The target is a putative sporulation-like protein from Clostridiaceae, possibly a single domain of it: MIDMSFSLNDLKSMEVIDVSIGAKIGYISDYMIDTNTFRVLSIIVSYGKVSWFFKNNCLEIPWEKIMKIGLDVILVDGSNMDLLLE

The starting binder is an antibody Fv: VH: EVQLVESGGGLVKPGGSLRLSCAASGFTLSRYVMHWVRQTPEKRLEWVATIRRLFNETYFPDSVKGRFTISRDNAKNSLYLQMNSLRAEDTAVYYCARLPRYVPRLRPYQEDVWGQGTTVTVSS VL: DIVMTQTPLSLSVTPGQPASISCKSSQRLGDNDDDIELNWYLQKPGQSPQLLIYYVSNRASGVPDRFSGSGSGTDFTLKISRVEAEDVGVYYCMQSNTNSKTFGGGTKVEIK

The site combines strands bearing target D30, M32, I44 and E60 with two loop regions. One, from Y47 to N57, is rich in aromatic residues and lysines; the other is the C-terminal tail, where L83, L84 and L85 lie between the acidic D82 and E86. Initially, the heavy chain (HC) mainly covers the strands and tail, while the light chain (LC) meets target K49 and K55.

Antibody residues carry an HC or LC prefix, unprefixed residues belong to the target, and numbering is sequential along each chain. All structures, and all judgements of whether binding rises, falls or holds, are computed rather than measured. Each mutant is built on and compared with the incumbent, the best design so far.

## Mutant 1: HC F55Y, LC Q27M

The takeaway for HC F55Y with LC Q27M is that predicted binding improves. In CDR-H2, the added hydroxyl lets HC Y55 hydrogen-bond to target D30, replacing a nonpolar contact with M32. In CDR-L1, methionine reaches target F53, where glutamine had no stable partner. Either change could account for the gain, which comes despite a lost salt bridge between HC R107 and target D18. Both mutations are carried forward.

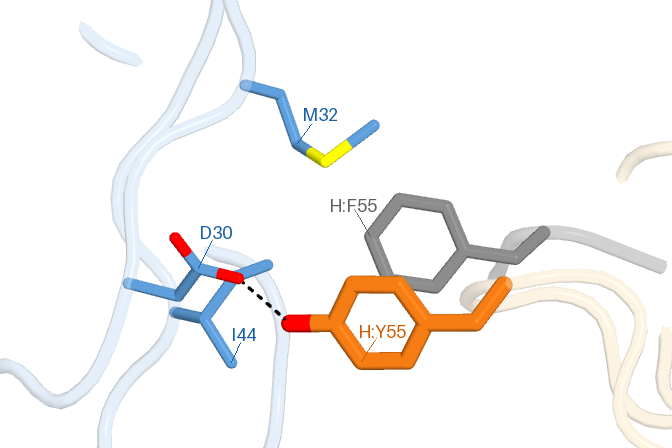
HC F55Y, with the old side chain in gray, the new one in orange and target D30, M32 and I44 in blue. The close-ups each come from a single predicted structure, whose polar contacts are dashed; a bond that most other predictions lack is treated as absent in the text.

## Mutant 2: HC R53H

According to the prediction, the HC R53H mutant binds about as well as the incumbent. This CDR-H2 arginine forms a salt bridge with target E60 and rests against L84. Histidine instead hydrogen-bonds to E60 and touches E86, so a different polar interaction apparently suffices in this background. The incumbent stays.

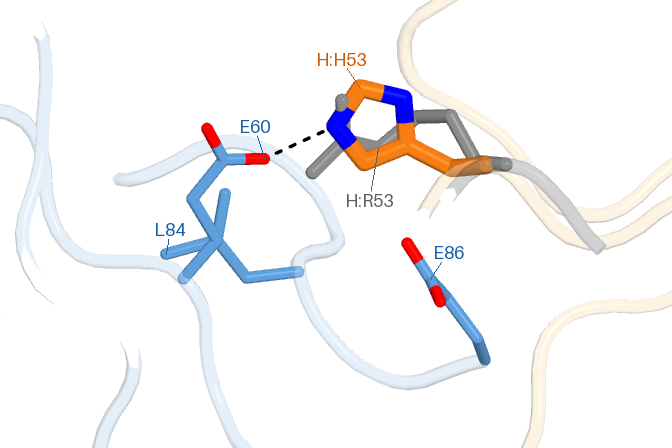
HC R53H beside target E60, L84 and E86.

## Mutant 3: HC R53L, HC L54E

Incorporating HC R53L and HC L54E is expected to reduce affinity sharply. The original CDR-H2 pair supplies a salt bridge to target E60 and a leucine lying against I44, E60 and E86. The mutant cannot be placed reliably, so its contacts are unknown. Removing a positive charge and adding a negative one beside target glutamates plausibly causes repulsion. Neither mutation is kept.

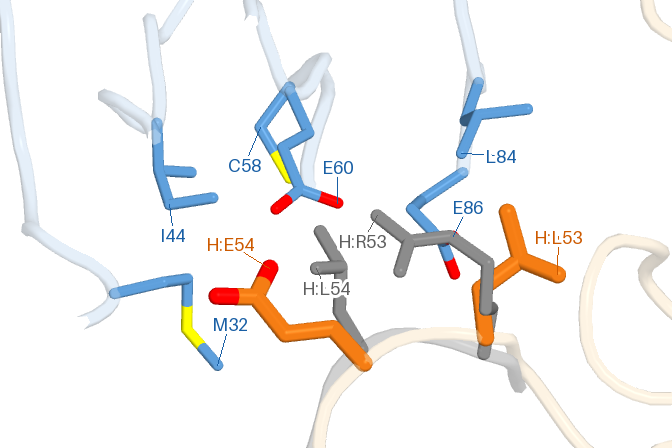
HC R53L and HC L54E laid onto the incumbent's pose, near target residues including I44, E60 and E86.

## Mutant 4: LC D31G, LC N32V

The mutant with LC D31G and LC N32V is expected to bind on par with the incumbent. Glycine gives up the aspartate's contact with target K49, while the neighbouring CDR-L1 position has no lasting partner as asparagine or valine. A new salt bridge from LC D33 to K49 may compensate. The incumbent is unchanged.

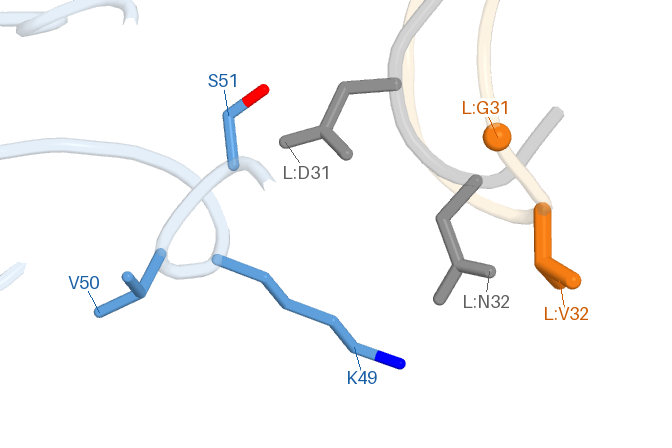
LC D31G and LC N32V near target K49, V50 and S51.

## Mutant 5: LC M27Q, LC S96E

For LC M27Q with LC S96E, the upshot is that computed binding holds steady. The CDR-L1 contact with target F53 disappears, as does the CDR-L3 backbone hydrogen bond to K55. The pose also shifts, and HC Y59 meets target F54, perhaps offsetting those losses. The mutations are not retained.

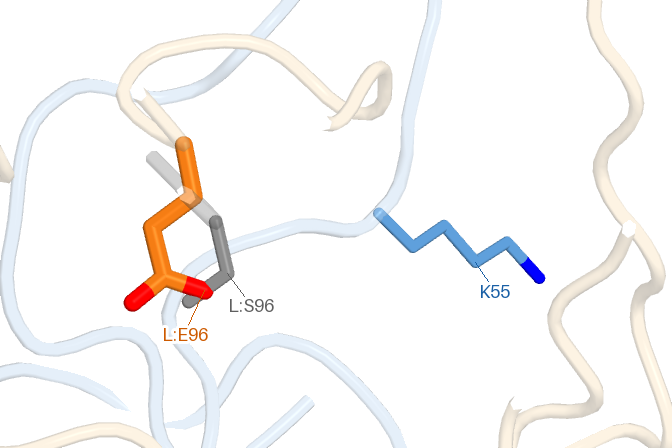
LC S96E beside target K55.

## Mutant 6: LC R28Y, LC G30L

The prediction puts LC R28Y with LC G30L level with the incumbent. Neither CDR-L1 position engages the target consistently before or after, so the added hydrophobic surface seems to go unused. Elsewhere, HC R101 loses contact with target K55, and LC D31 with K49, at no evident net cost. The incumbent stands.

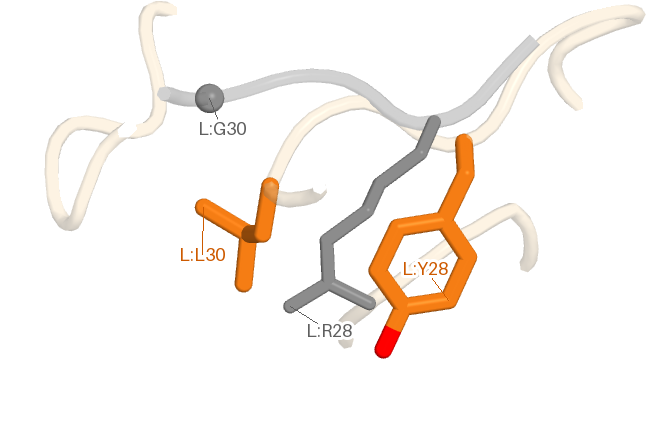
LC R28Y and LC G30L, with no target residue close enough to draw.

## Mutant 7: LC M27F, LC S96Q

Introducing LC M27F and LC S96Q is predicted to boost affinity greatly. Where methionine touched only target F53, phenylalanine lies against both F53 and F54. LC Q96 preserves the serine's backbone hydrogen bond to K55. Matching an aromatic ring to an aromatic patch is a likely explanation, although neither mutation is tested alone and the HC also gains contacts with target M32, L84 and E86. This mutant becomes the incumbent.

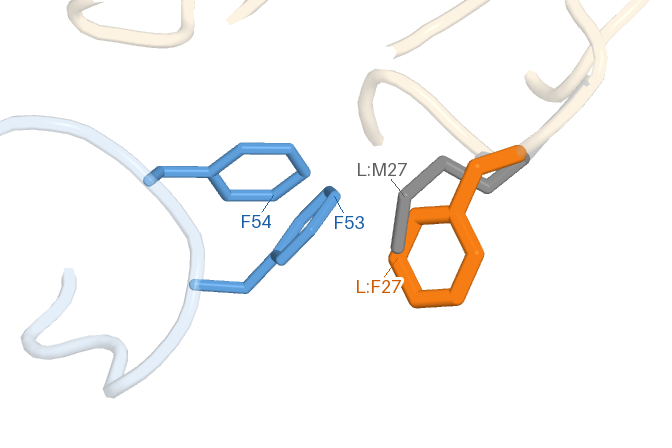
LC M27F beside target F53 and F54, with the old binder laid onto the new pose.

## Mutant 8: HC R53P, HC R107P

The mutant with HC R53P and HC R107P is expected to bind far more weakly than the incumbent. HC R53 had formed salt bridges with target E60 and E86, while HC R107, in CDR-H3, hydrogen-bonded to the backbone of G78 and M81. Neither proline maintains a contact. Proline lacks both the charge and a backbone amide hydrogen, and may also distort these loops. Both mutations are discarded.

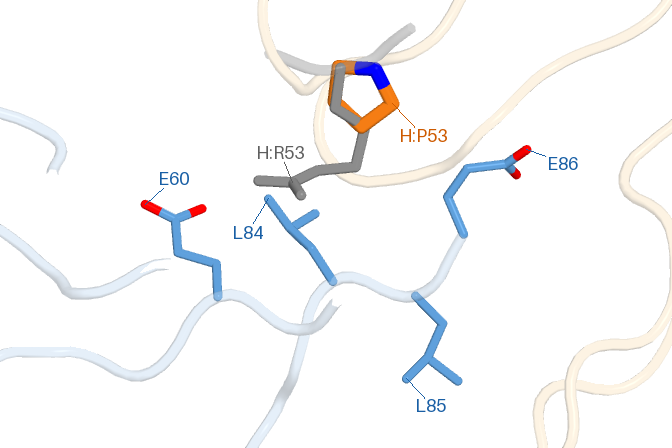
HC R53P with target E60, L84, L85 and E86.

## Mutant 9: HC R53N, LC N99Y

The takeaway for HC R53N with LC N99Y is that modelled binding deteriorates severely. The short, neutral asparagine touches target L85 but replaces none of the arginine's bonds to E60 and E86. In CDR-L3, tyrosine only grazes F54 and K55, whereas LC N99 sat against K55. Both sites lose interactions, so the cost cannot be assigned to one. The incumbent remains.

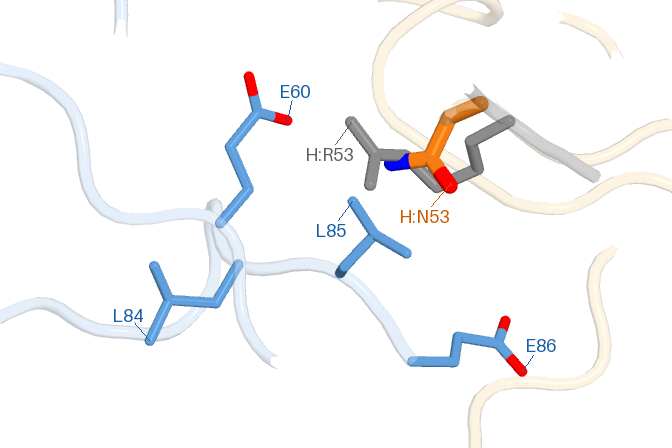
HC R53N near target E60, L84, L85 and E86.

## Mutant 10: HC P108I

According to the prediction, the HC P108I mutant binds better than the incumbent. The CDR-H3 proline had no persistent contact, whereas isoleucine nestles against target L83 and L85, a natural match for a branched hydrocarbon. HC R105 also gains hydrogen bonds to the backbone of K24 and I25, and HC R53 to that of L84. Removing proline may therefore help the loop settle as well as improve packing. The mutation is carried forward.

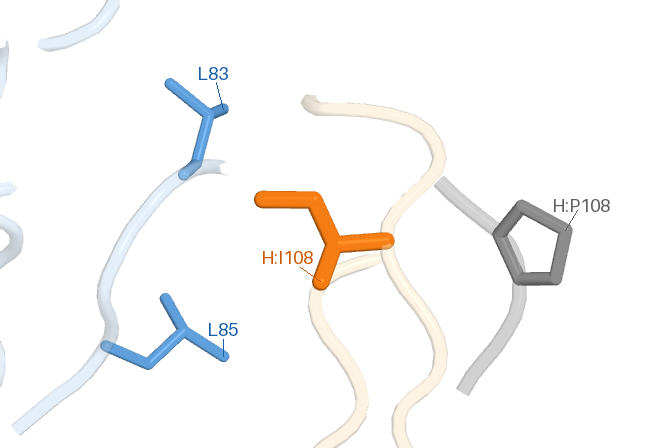
HC P108I beside target L83 and L85, with the old binder laid onto the new pose.

## Mutant 11: LC N97F

Incorporating LC N97F is predicted to reduce affinity. The CDR-L3 asparagine lies against target F54 and shares a backbone-to-backbone hydrogen bond with K55. Phenylalanine exchanges these for contact with F53, while LC F27 loses F54 and LC E37 loses its hydrogen bond to N57. Another ring here seems to disturb the existing fit, and it is not kept.

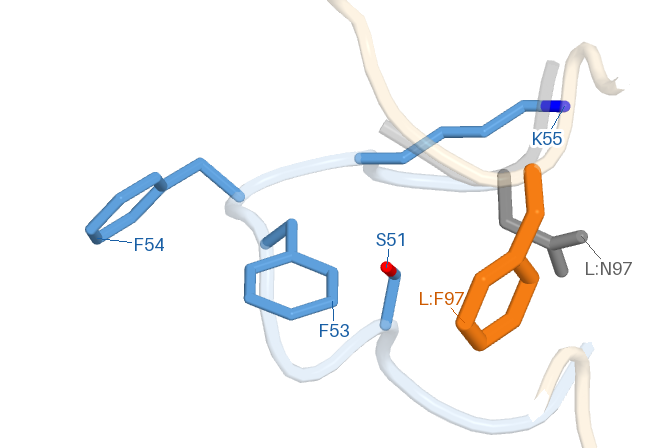
LC N97F with target S51, F53, F54 and K55.

## Mutant 12: HC V33I, LC N97Y

The mutant with HC V33I and LC N97Y is expected to show weaker binding than the incumbent. In CDR-H1, isoleucine touches target E86 as valine did. The tyrosine keeps contact with F54 but loses the backbone bond to K55, and LC F27 parts from F53. The resemblance to LC N97F suggests that the ring is responsible, though HC V33I may contribute. Both are dropped.

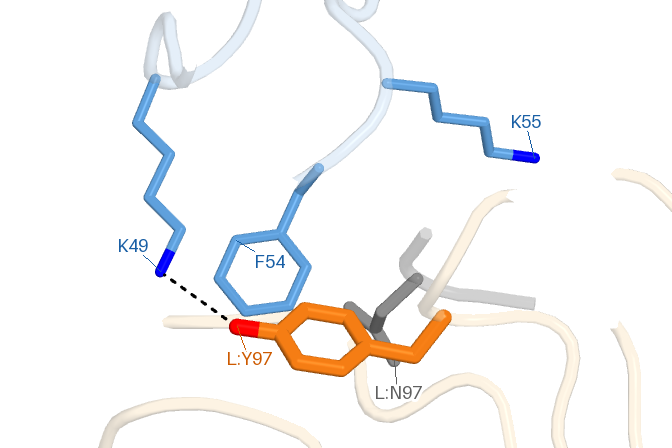
LC N97Y near target K49, F54 and K55.

## Mutant 13: HC R31H, HC Y55W

For HC R31H with HC Y55W, the conclusion is that predicted binding is essentially unchanged. Histidine in CDR-H1 stays against target L84 but forfeits the salt bridge to D82. Tryptophan loses the hydrogen bond to D30 while covering both D30 and M32. Broader packing may balance the polar losses. The incumbent is retained.

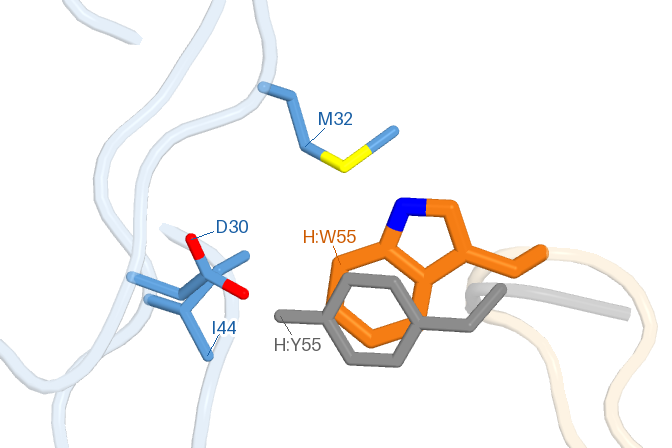
HC Y55W beside target D30, M32 and I44.

## Mutant 14: LC D31Y, LC N97Q

As modelled, the mutant with LC D31Y and LC N97Q binds much like the incumbent. Tyrosine settles against target F54, which the aspartate only brushed, without an evident net benefit. Glutamine preserves both the F54 contact and the backbone bond to K55, suggesting that an amide fits where the rings did not. Neither mutation is adopted.

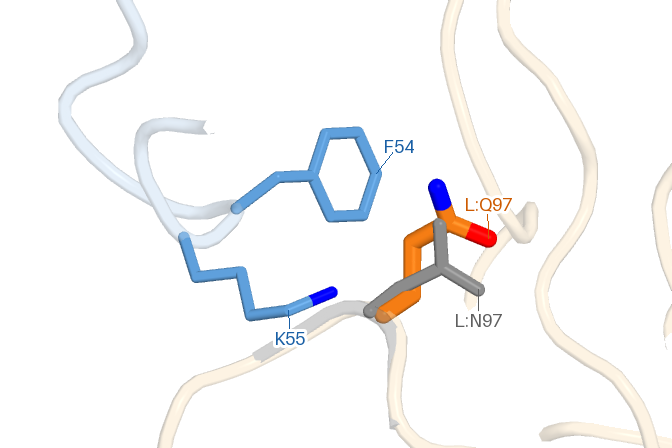
LC N97Q with target F54 and K55.

## Mutant 15: HC Y55W, HC R101Y

Combining HC Y55W and HC R101Y is predicted to lower affinity. Tryptophan again spans target D30 and M32. In CDR-H3, tyrosine keeps contact with L85 but loses the arginine's hydrogen bonds to Y47 and the E86 backbone. Since HC Y55W is tolerated in mutant 13, HC R101Y is the likelier cause, even though it removes a positive charge close to target K55. The incumbent stays.

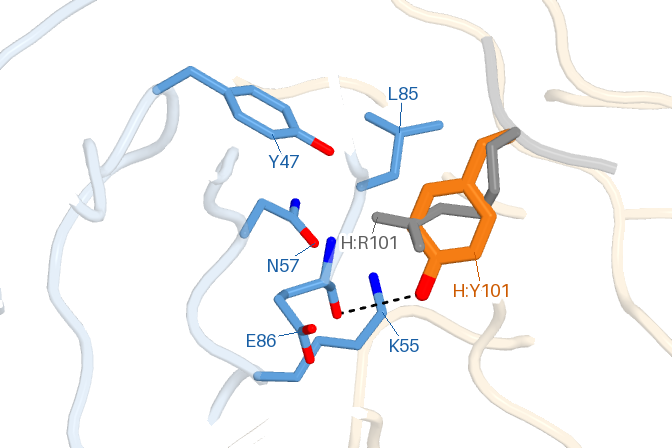
HC R101Y among target Y47, K55, N57, L85 and E86.

## Mutant 16: HC R105K, HC L106K

The mutant with HC R105K and HC L106K is predicted to show weaker binding than the incumbent. In CDR-H3, HC R105 hydrogen-bonds to the backbone of target K24, I25 and Y47; lysine, lacking the broad guanidinium group, merely skims I21. HC L106K trades contact with Y47 for I21 and brings a charge beside the nonpolar I25. Either change could be costly, and neither is kept.

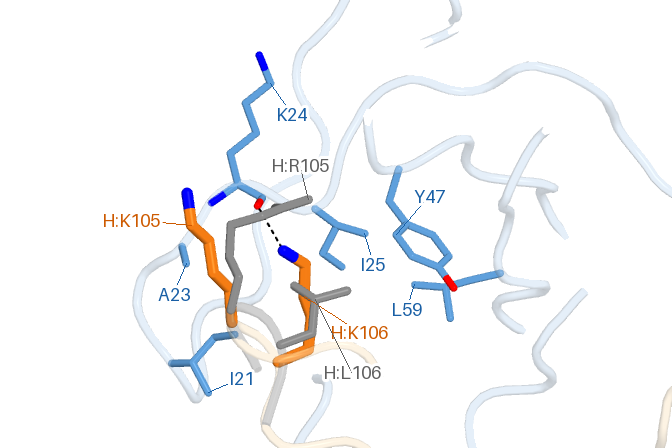
HC R105K and HC L106K near target residues including I21, K24, I25 and Y47.

## Mutant 17: HC R53K, HC R101H

The takeaway for HC R53K with HC R101H is that computed binding deteriorates. Lysine retains the salt bridge to target E60 but loses the interactions with L84 and E86. Histidine scarcely reaches L85 and forms no hydrogen bond to Y47 or E86. Arginine's reach and multiple donors probably matter, although the two effects are not separated. The incumbent stands.

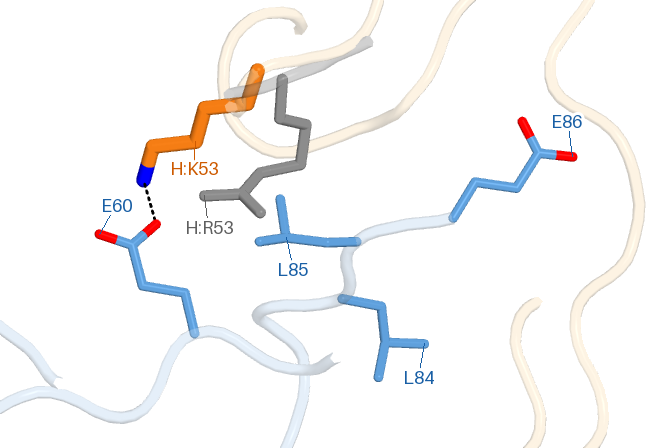
HC R53K beside target E60, L84, L85 and E86.

## The resulting design

The best design is mutant 10, which carries HC F55Y, HC P108I, LC Q27F and LC S96Q relative to the start and is predicted to bind far better than it: VH: EVQLVESGGGLVKPGGSLRLSCAASGFTLSRYVMHWVRQTPEKRLEWVATIRRLYNETYFPDSVKGRFTISRDNAKNSLYLQMNSLRAEDTAVYYCARLPRYVPRLRIYQEDVWGQGTTVTVSS VL: DIVMTQTPLSLSVTPGQPASISCKSSFRLGDNDDDIELNWYLQKPGQSPQLLIYYVSNRASGVPDRFSGSGSGTDFTLKISRVEAEDVGVYYCMQQNTNSKTFGGGTKVEIK

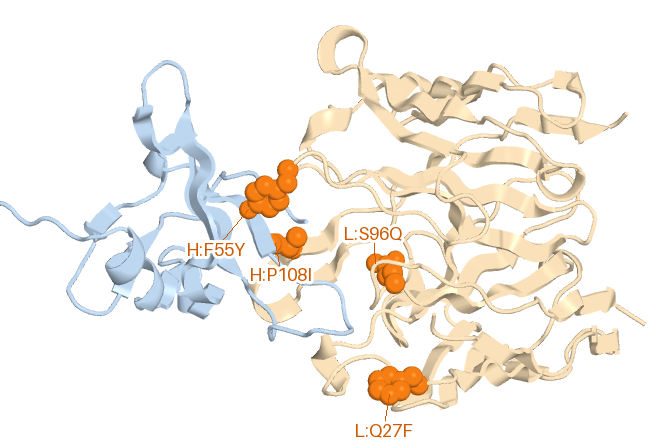
The final complex, with the target in pale blue, the binder in pale orange and side chains that differ from the start as orange spheres.

The predictions favor a binder that meets both the acidic and the hydrophobic character of this site. Arginine at HC 53 spans target E60 and E86, with histidine tolerated in an earlier background. Arginines at HC 101 and HC 105 hydrogen-bond to the target backbone. Aliphatic side chains suit HC 54, HC 106 and especially HC 108, where isoleucine against target L83 and L85 gives the only gain traced to a single mutation. Tyrosine, or apparently tryptophan, fits HC 55 beside target D30.

At the target's aromatic loop, the predictions favor phenylalanine at LC 27 against F53 and F54, and amide side chains at LC 96 and LC 97 that leave the backbone bonds to K55 intact. Added bulk at LC 28 and LC 30 offers no computed benefit. The changes to avoid are aromatic rings at LC 97 and, on the evidence of paired mutations, charges at HC 54 or HC 106, prolines in place of contacting arginines, and substitutions that strip HC 53, HC 101 or HC 105 of their polar bonds.